Binding a methionine-rich face of the copper chaperone PCu(A)C

A surface rich in methionine poses a problem of fit. Its side chains are oily but flexible, so they offer no rigid socket, and here they lie among charged residues and exposed backbone groups that must give up water when a partner arrives. The target is the copper chaperone PCu(A)C from Betaproteobacteria, and the partner is a 63-residue minibinder. Nothing here has been measured: the structures and the effects on binding are all computed.

Target sequence: MKFFAQWIVFMSVFLWTQQVFSQASNPIQISDAYARATSPGQVVGAGYLTISNLANTNDRLLSASFTRVGQVQIHEMKMEGDRMMMRELNGIEIPAKGSAQLKPGGNHLMFMQLKEPFKEGEVLQVQLQFEKAGKVDIKLPIKAIGHSGMGHSKNHSVHTK

Starting binder: MDEDREELRRLQREFERRYGMVPVDMTPYRMVFRNPNGRPPPPDEDIDYLIDRLYSVLLRMLR

Folding the sequences together gives this model.
Amino acid sequence: MKFFAQWIVFMSVFLWTQQVFSQASNPIQISDAYARATSPGQVVGAGYLTISNLANTNDRLLSASFTRVGQVQIHEMKMEGDRMMMRELNGIEIPAKGSAQLKPGGNHLMFMQLKEPFKEGEVLQVQLQFEKAGKVDIKLPIKAIGHSGMGHSKNHSVHTK
Amino acid sequence: MDEDREELRRLQREFERRYGMVPVDMTPYRMVFRNPNGRPPPPDEDIDYLIDRLYSVLLRMLR
Repeated sequence: MKFFAQWIVFMSVFLWTQQVFSQASNPIQISDAYARATSPGQVVGAGYLTISNLANTNDRLLSASFTRVGQVQIHEMKMEGDRMMMRELNGIEIPAKGSAQLKPGGNHLMFMQLKEPFKEGEVLQVQLQFEKAGKVDIKLPIKAIGHSGMGHSKNHSVHTK
Repeated sequence: MDEDREELRRLQREFERRYGMVPVDMTPYRMVFRNPNGRPPPPDEDIDYLIDRLYSVLLRMLR
């Protein structure tokens, strides 16, 4: 009897298994990103951002890199009882369909061993590494130190003429 | 070196003045402060700036 139809079906199945997988868009989205300007002699800088995960599975920020520093670390500031503790983290979990914030007084990127200062008006090109989403390139505009270094906080005036 | 020690002491005094926190452990790998009065300090944007300067001084003093 006829076994030719079975042969053709097997060949068709083999052809279907060679399907090329399309590239998925990266589900990680970055917002509110910036770094703080640094003073002369400062060898450490800080960066901040919000990380949104549009995927249905958790992801994890594992590391970051930037060519103008010795390394980038992920740091936390944590309050426990009467203590404040600052230390490096191994990573930051980003919940499925959720977000994580790196912000002043909390988790942040710490740029170690600066090769040159961060100057207001520059934009840093930084690469993040996620466990599932892989590499994500981001821009961190550099913002003013915010105040007070040697600037006058308040009220100082001045000189009237 | 003496400049770095003076800067470290100045930064620690500023941290205490602003937040009521005194140093417990000061290394470039881990910094711990405590509030001797037991009240937690409110963080503000200036706290990270002072911490970055503290790390910078501690890293320089490793040499």

In the starting model, the binder's second strand pairs with the target's backbone from D82 to M86, while its second helix lies across target R36, V44, M77 and M110. Each design makes several changes to the incumbent, the best binder so far, and is compared with it. Changes always refer to binder residues.

1. R18H/F33L. R18 grazes target H147, while F33 makes a backbone hydrogen bond to target M84 and rests against M86. If these changes are introduced, predicted binding weakens greatly. H18 has no lasting contact, and L33 keeps the hydrogen bond but loses M86. Binder F15 also leaves target M84, so the aromatic ring may help organize the nonpolar cluster around the methionines.

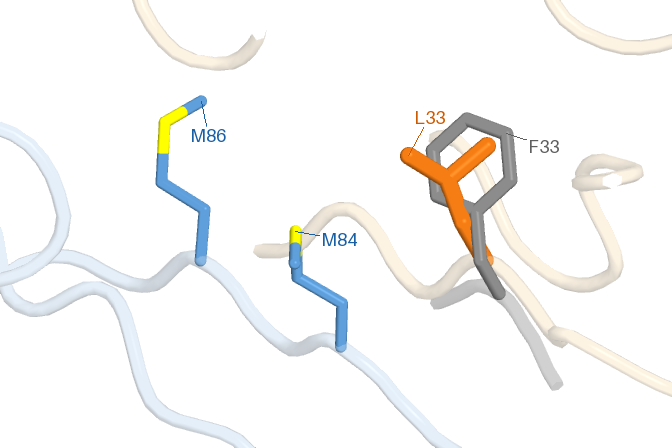
F33L beside target M84 and M86, with the old side chain gray, the new one orange and target residues blue. In every panel, a dashed line is a polar contact in that particular model; some don't hold up in repeat predictions, and the text doesn't count them.

2. D25S/R30E/Y49D. D25 has no lasting contact, R30 brushes target M85 and M86, and Y49 lies against target R36 and I145. This variant is predicted to bind better and becomes the incumbent. S25 and E30 touch little or nothing, and D49 only grazes its neighbors, but binder E45 now reaches target R36 and G146. Extra negative charge near that arginine plausibly helps, though the changes share the credit.

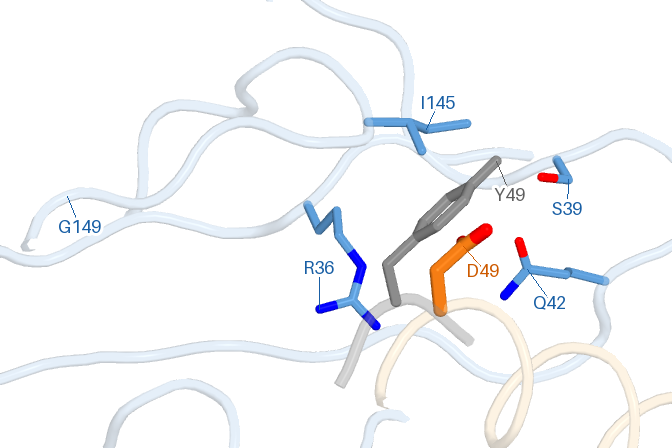
Y49D with target R36, S39, Q42, I145 and G149.

3. N35L/D52N. N35 makes a backbone hydrogen bond to target D82, and D52 forms a salt bridge with target R36 and touches M110. Given these changes, the binder is expected to bind worse. L35 keeps its hydrogen bond and meets target M79 and M84, but binder P43 and I47 lose those same residues. N52 gives up the salt bridge. Either the rearranged packing or the missing charge could be responsible.

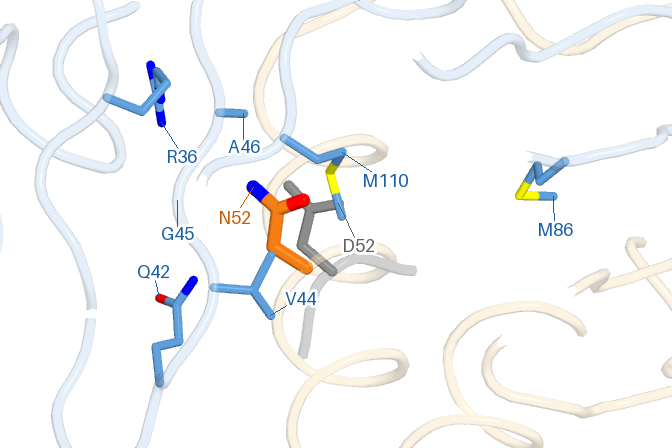
D52N with target R36, Q42, V44, A46 and M110.

4. P40T/P42I/D52L. The prolines skim target G81 and M79, respectively, and D52 pairs with target R36. Computed binding is about the same, so the incumbent stays. T40 hydrogen-bonds to the backbone of G81, I42 makes no lasting contact, and L52 settles against target V44, G45, A46 and M110. These gains may offset the lost salt bridge.

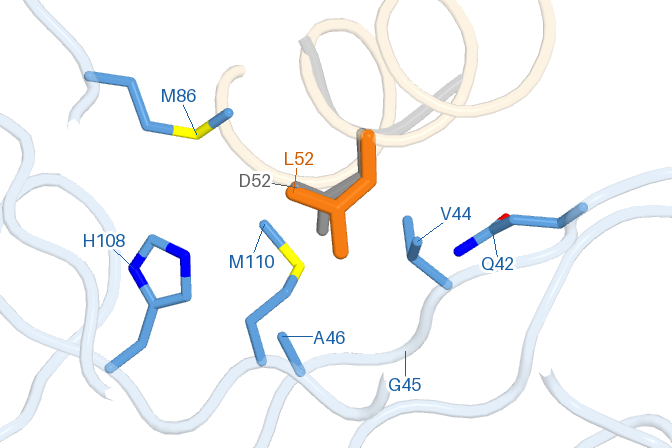
D52L with target V44, G45, A46 and M110.

5. P43T/D49R/S56E. P43 rests on target M79, D49 lies near target R36, and S56 touches target Q42 and hydrogen-bonds to the backbone of V43 and V44. With these changes, modelled binding falls sharply. T43 leaves M79, R49 brings positive charge toward R36, and E56 touches V44 without the hydrogen bonds. Glutamate is probably too long to stand in for a hydroxyl so close to the target backbone, although any of the changes could contribute.

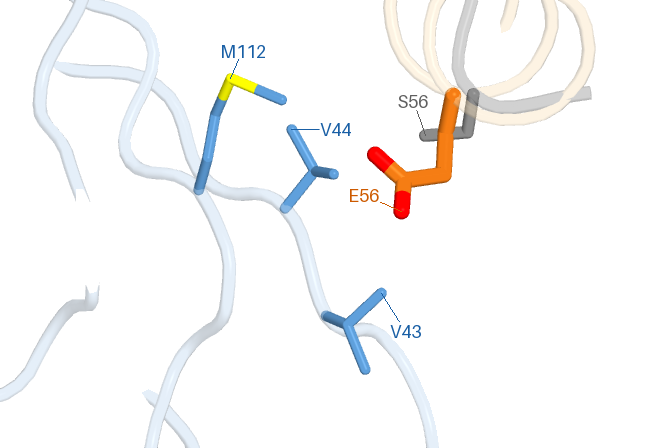
S56E with target V43, V44 and M112, the old binder laid onto the new pose.

6. F33H/Y55H. F33 pairs through its backbone with target M84, and Y55 lies among target V44, H75, M86 and M112. The variant is a weaker binder in the model and is dropped. H33 preserves the strand pairing, but H55 loses V44 and H75. Smaller, more polar rings probably cover this largely nonpolar surface less well.

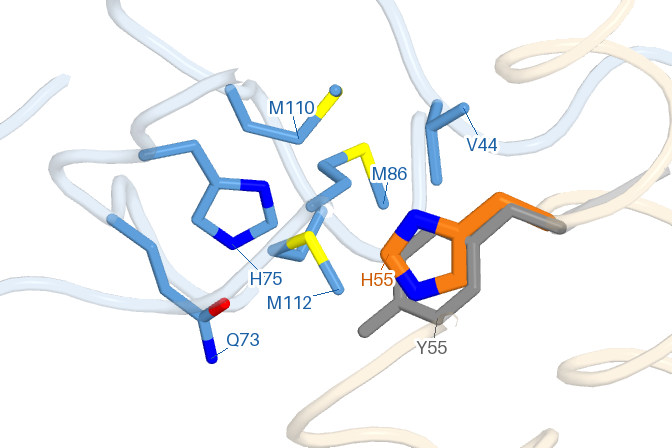
Y55H with target V44, H75, M86 and M112.

7. R34Y/E45R. R34 touches target D82. E45 contacts target R36, P104 and G146 through S148, with hydrogen bonds to the backbone of H147 and S148. A binder given this pair is predicted to bind far worse. Y34 still touches D82, while R45 retains only G146. Both changes remove a charge complementary to the nearby target residue, and R45 may also be repelled by R36.

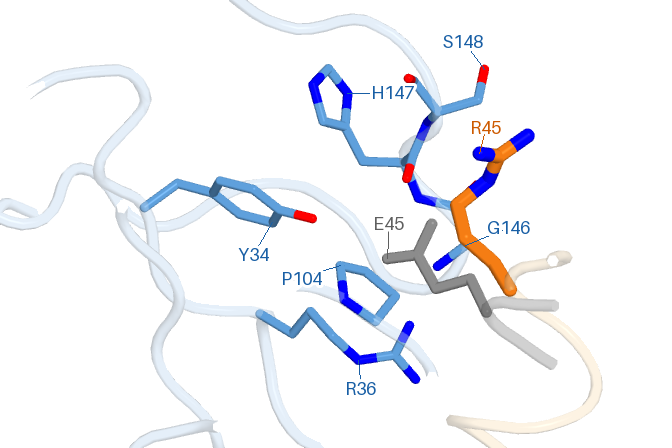
E45R with target R36, P104, G146, H147 and S148.

8. M21W/V32S/R34H. These binder residues touch target M84, M85 and D82, respectively. The computed result is weaker binding. All keep their partners, W21 adds target R83, and H34 hydrogen-bonds to D82, but binder M31 loses its packing with target M86, and I47 with M84. Bulky tryptophan may disturb the cluster, and serine favors a strand less than valine does.

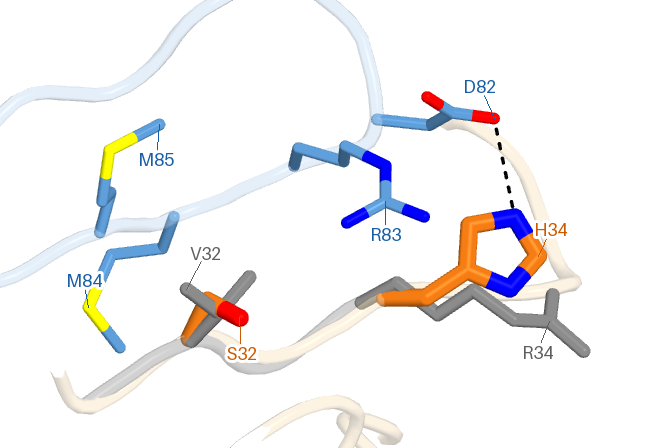
V32S and R34H with target D82, R83, M84 and M85.

9. M31W/P40N/E45V. M31 meets target M86 through both backbone and side chain, P40 skims target G81, and E45 spans target R36, P104 and G146 through S148. If these changes are made, binding is expected to weaken greatly. W31 keeps both interactions and N40 grazes target M79, but V45 barely reaches the target. Like design 7, this suggests that position 45 benefits from a long, acidic side chain.

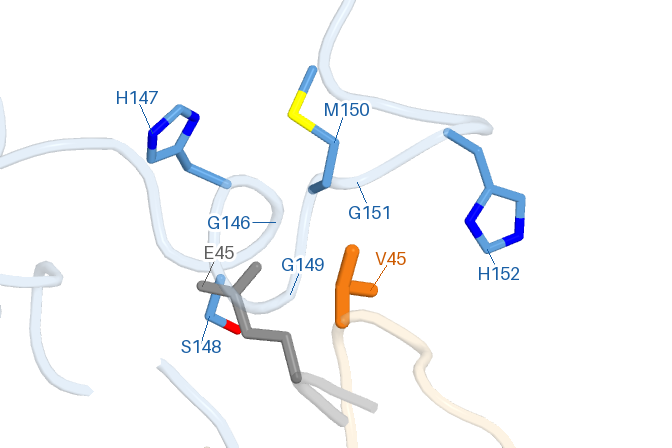
E45V with the target stretch from G146 to H152.

10. D52N/R60E. D52 pairs with target R36, while R60 hydrogen-bonds to the backbone of target G41 and touches V43. This variant brings no predicted gain or loss and is set aside. The salt bridge and hydrogen bond vanish, but the backbone of binder E45 bonds to R36, and binder D49 bonds to the backbone of target G146. D52N can evidently be accommodated, which casts more suspicion on N35L in design 3.

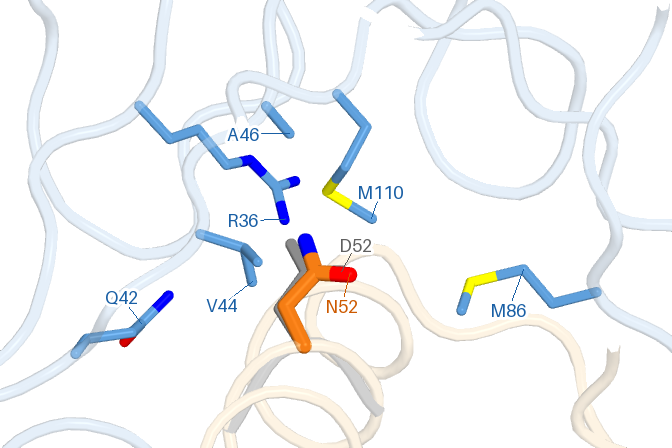
D52N with target R36, V44, A46 and M110.

11. D49N/R60Q. D49 lightly contacts target R36, Q42 and I145, and R60 bonds to target G41. Given these amides, the binder is expected to bind no differently, and the incumbent stands. N49 lies against R36, and Q60 preserves the contacts with G41 and V43. Neither charge appears essential.

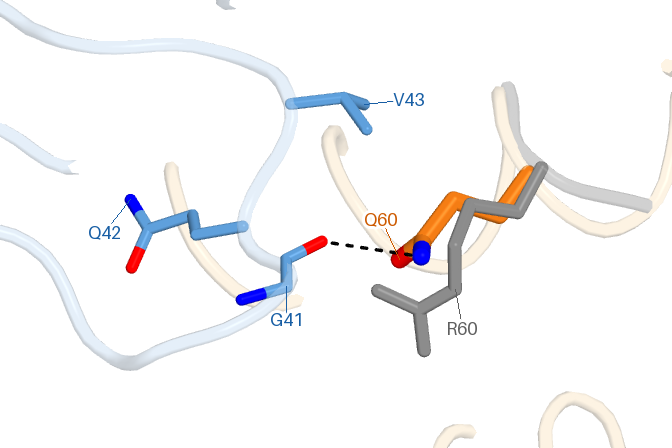
R60Q with target G41, Q42 and V43.

12. R34K/R39L. R34 touches target D82, and R39 skims target G81 and D82. Computed binding is essentially unaltered, and neither change is kept. K34 holds D82 and adds target R83, while L39 remains peripheral. Lysine presumably serves because it preserves the positive charge beside the aspartate.

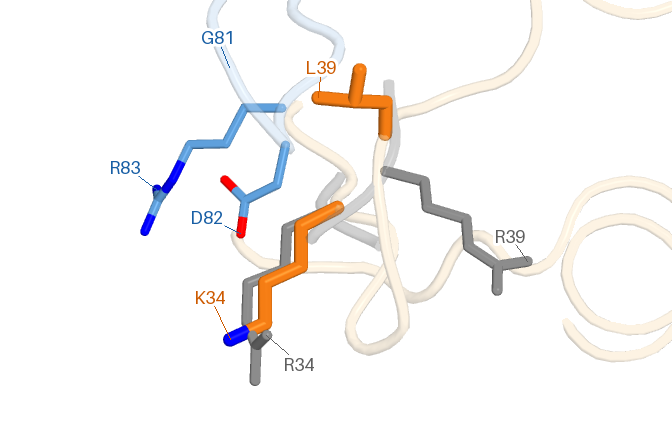
R34K and R39L with target G81, D82 and R83.

13. P43V/D49N/L59T. P43 rests on target M79, D49 lies near target R36, and L59 touches target V43. With these changes introduced, predicted binding weakens. Binder V43 keeps M79, N49 only grazes R36, and T59 loses the target valine. D49N is tolerated in design 11, which points toward the other changes, but the contacts do not settle the cause.

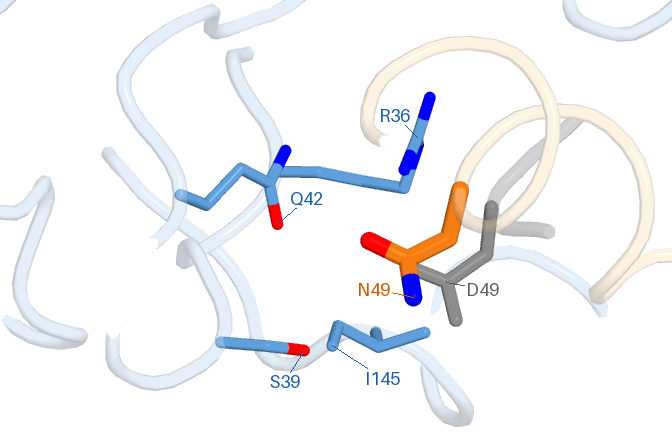
D49N with target R36, S39, Q42 and I145.

14. P43M/D48S. P43 touches target M79, while D48 lies against target P104 and hydrogen-bonds to the backbone of G105. The variant binds better in the model and becomes the incumbent. M43 spreads across target M77, K78, M79, M84 and G105, S48 keeps the aspartate's contacts, and binder E45 forms a salt bridge with target R36. A flexible nonpolar chain probably fills this hollow better than proline, while serine may supply the hydrogen bond at a lower cost in shedding water.

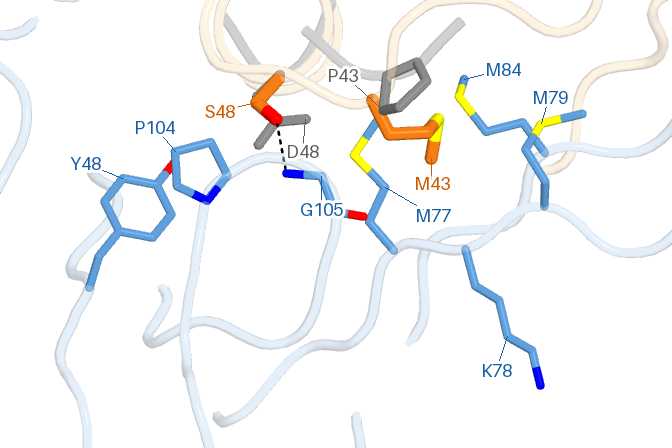
P43M and D48S with target M77, K78, M79, M84, P104 and G105.

15. M21L/E30R/D52V. M21 touches target M84, E30 skims target M86 and R87, and D52 pairs with target R36. A binder given these changes is predicted to bind worse. L21 keeps M84, R30 stays peripheral, and V52 trades the salt bridge for target V44, G45 and M110. Since position 52 tolerates other neutral residues, valine's poor fit to a helix or the restored positive charge near target R87 may matter more.

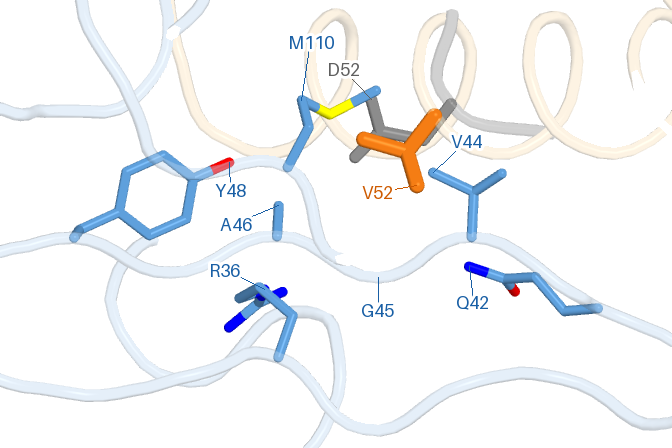
D52V with target R36, V44, G45 and M110.

16. R34H/M43R/S48N. R34 now forms a salt bridge with target D82, M43 fills the methionine hollow, and S48 meets target P104 and G105. Computed binding is far weaker. H34 replaces the bridge with a hydrogen bond, and N48 keeps serine's contacts. R43 abandons the hollow and approaches target K103, so lost packing and like-charge repulsion are likely causes.

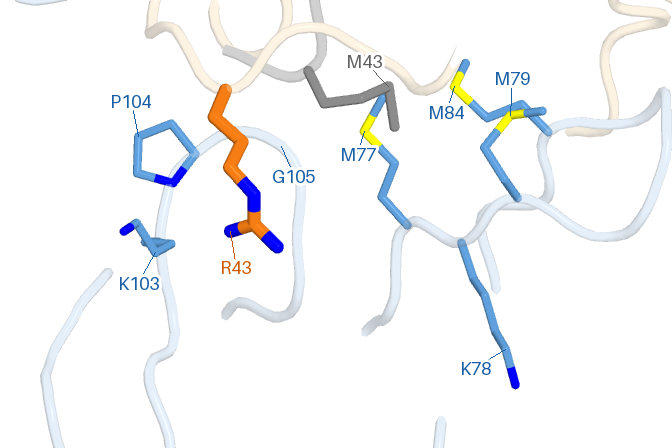
M43R with target M77, M79, M84 and K103.

17. M31Q/R34W/I47T. M31 meets target M86, R34 pairs with target D82, and I47 lies against target M77 and M84. If these changes are introduced, modelled binding drops steeply. Q31 keeps its contacts, W34 hydrogen-bonds to D82 without a charge, and T47 has no lasting contact. Binder F15 also leaves M84. A thinner nonpolar cluster and the missing salt bridge probably both count.

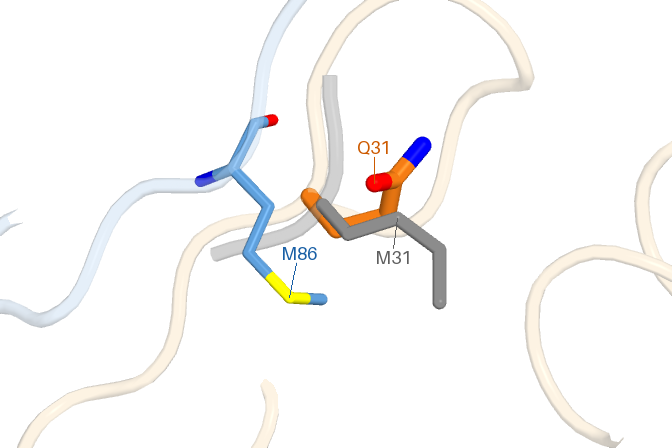
M31Q beside target M86.

18. Q12L/Y29E. Q12 makes no lasting contact, and Y29 skims target M86, R87 and E88. The variant shows no predicted gain or loss and is not kept. Both replacements remain just as detached, as befits positions outside the main interface.

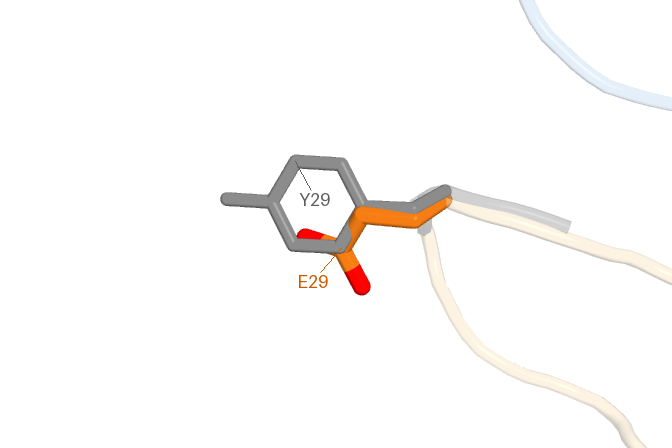
Y29E, with no target residue close enough to be drawn.

The best binder is design 14, which carries D25S/R30E/P43M/D48S/Y49D and is predicted to bind far better than the starting design, with a confidently modelled interface.

Final binder: MDEDREELRRLQREFERRYGMVPVSMTPYEMVFRNPNGRPPPMDEDISDLIDRLYSVLLRMLR

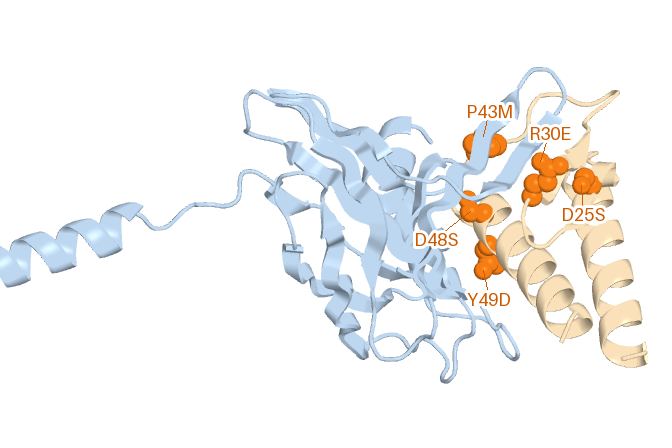
The final complex, with the target pale blue, the binder pale orange and the side chains that differ from the start as orange spheres.

Because the changes come in groups, the preferences at single positions remain inferences. The predictions favor a binder strand that pairs through positions 31, 33 and 35 with target M86, M84 and D82, with a positive side chain at 34 facing D82. They favor substantial nonpolar groups over the target's methionines: phenylalanine at binder position 33, methionine at 43, isoleucine at 47 and tyrosine at 55, supported by F15, M21 and I51. Serines at 48 and 56 suit the nearby target backbone.

Around target R36 the predictions favor acidic residues, especially glutamate at binder position 45, whereas 49, 52 and 60 can each accept a neutral amide or another substitute in some combinations. They disfavor arginine at 43, 45 or 49, glutamate at 56, and smaller or more polar replacements for the residues that cover the methionines.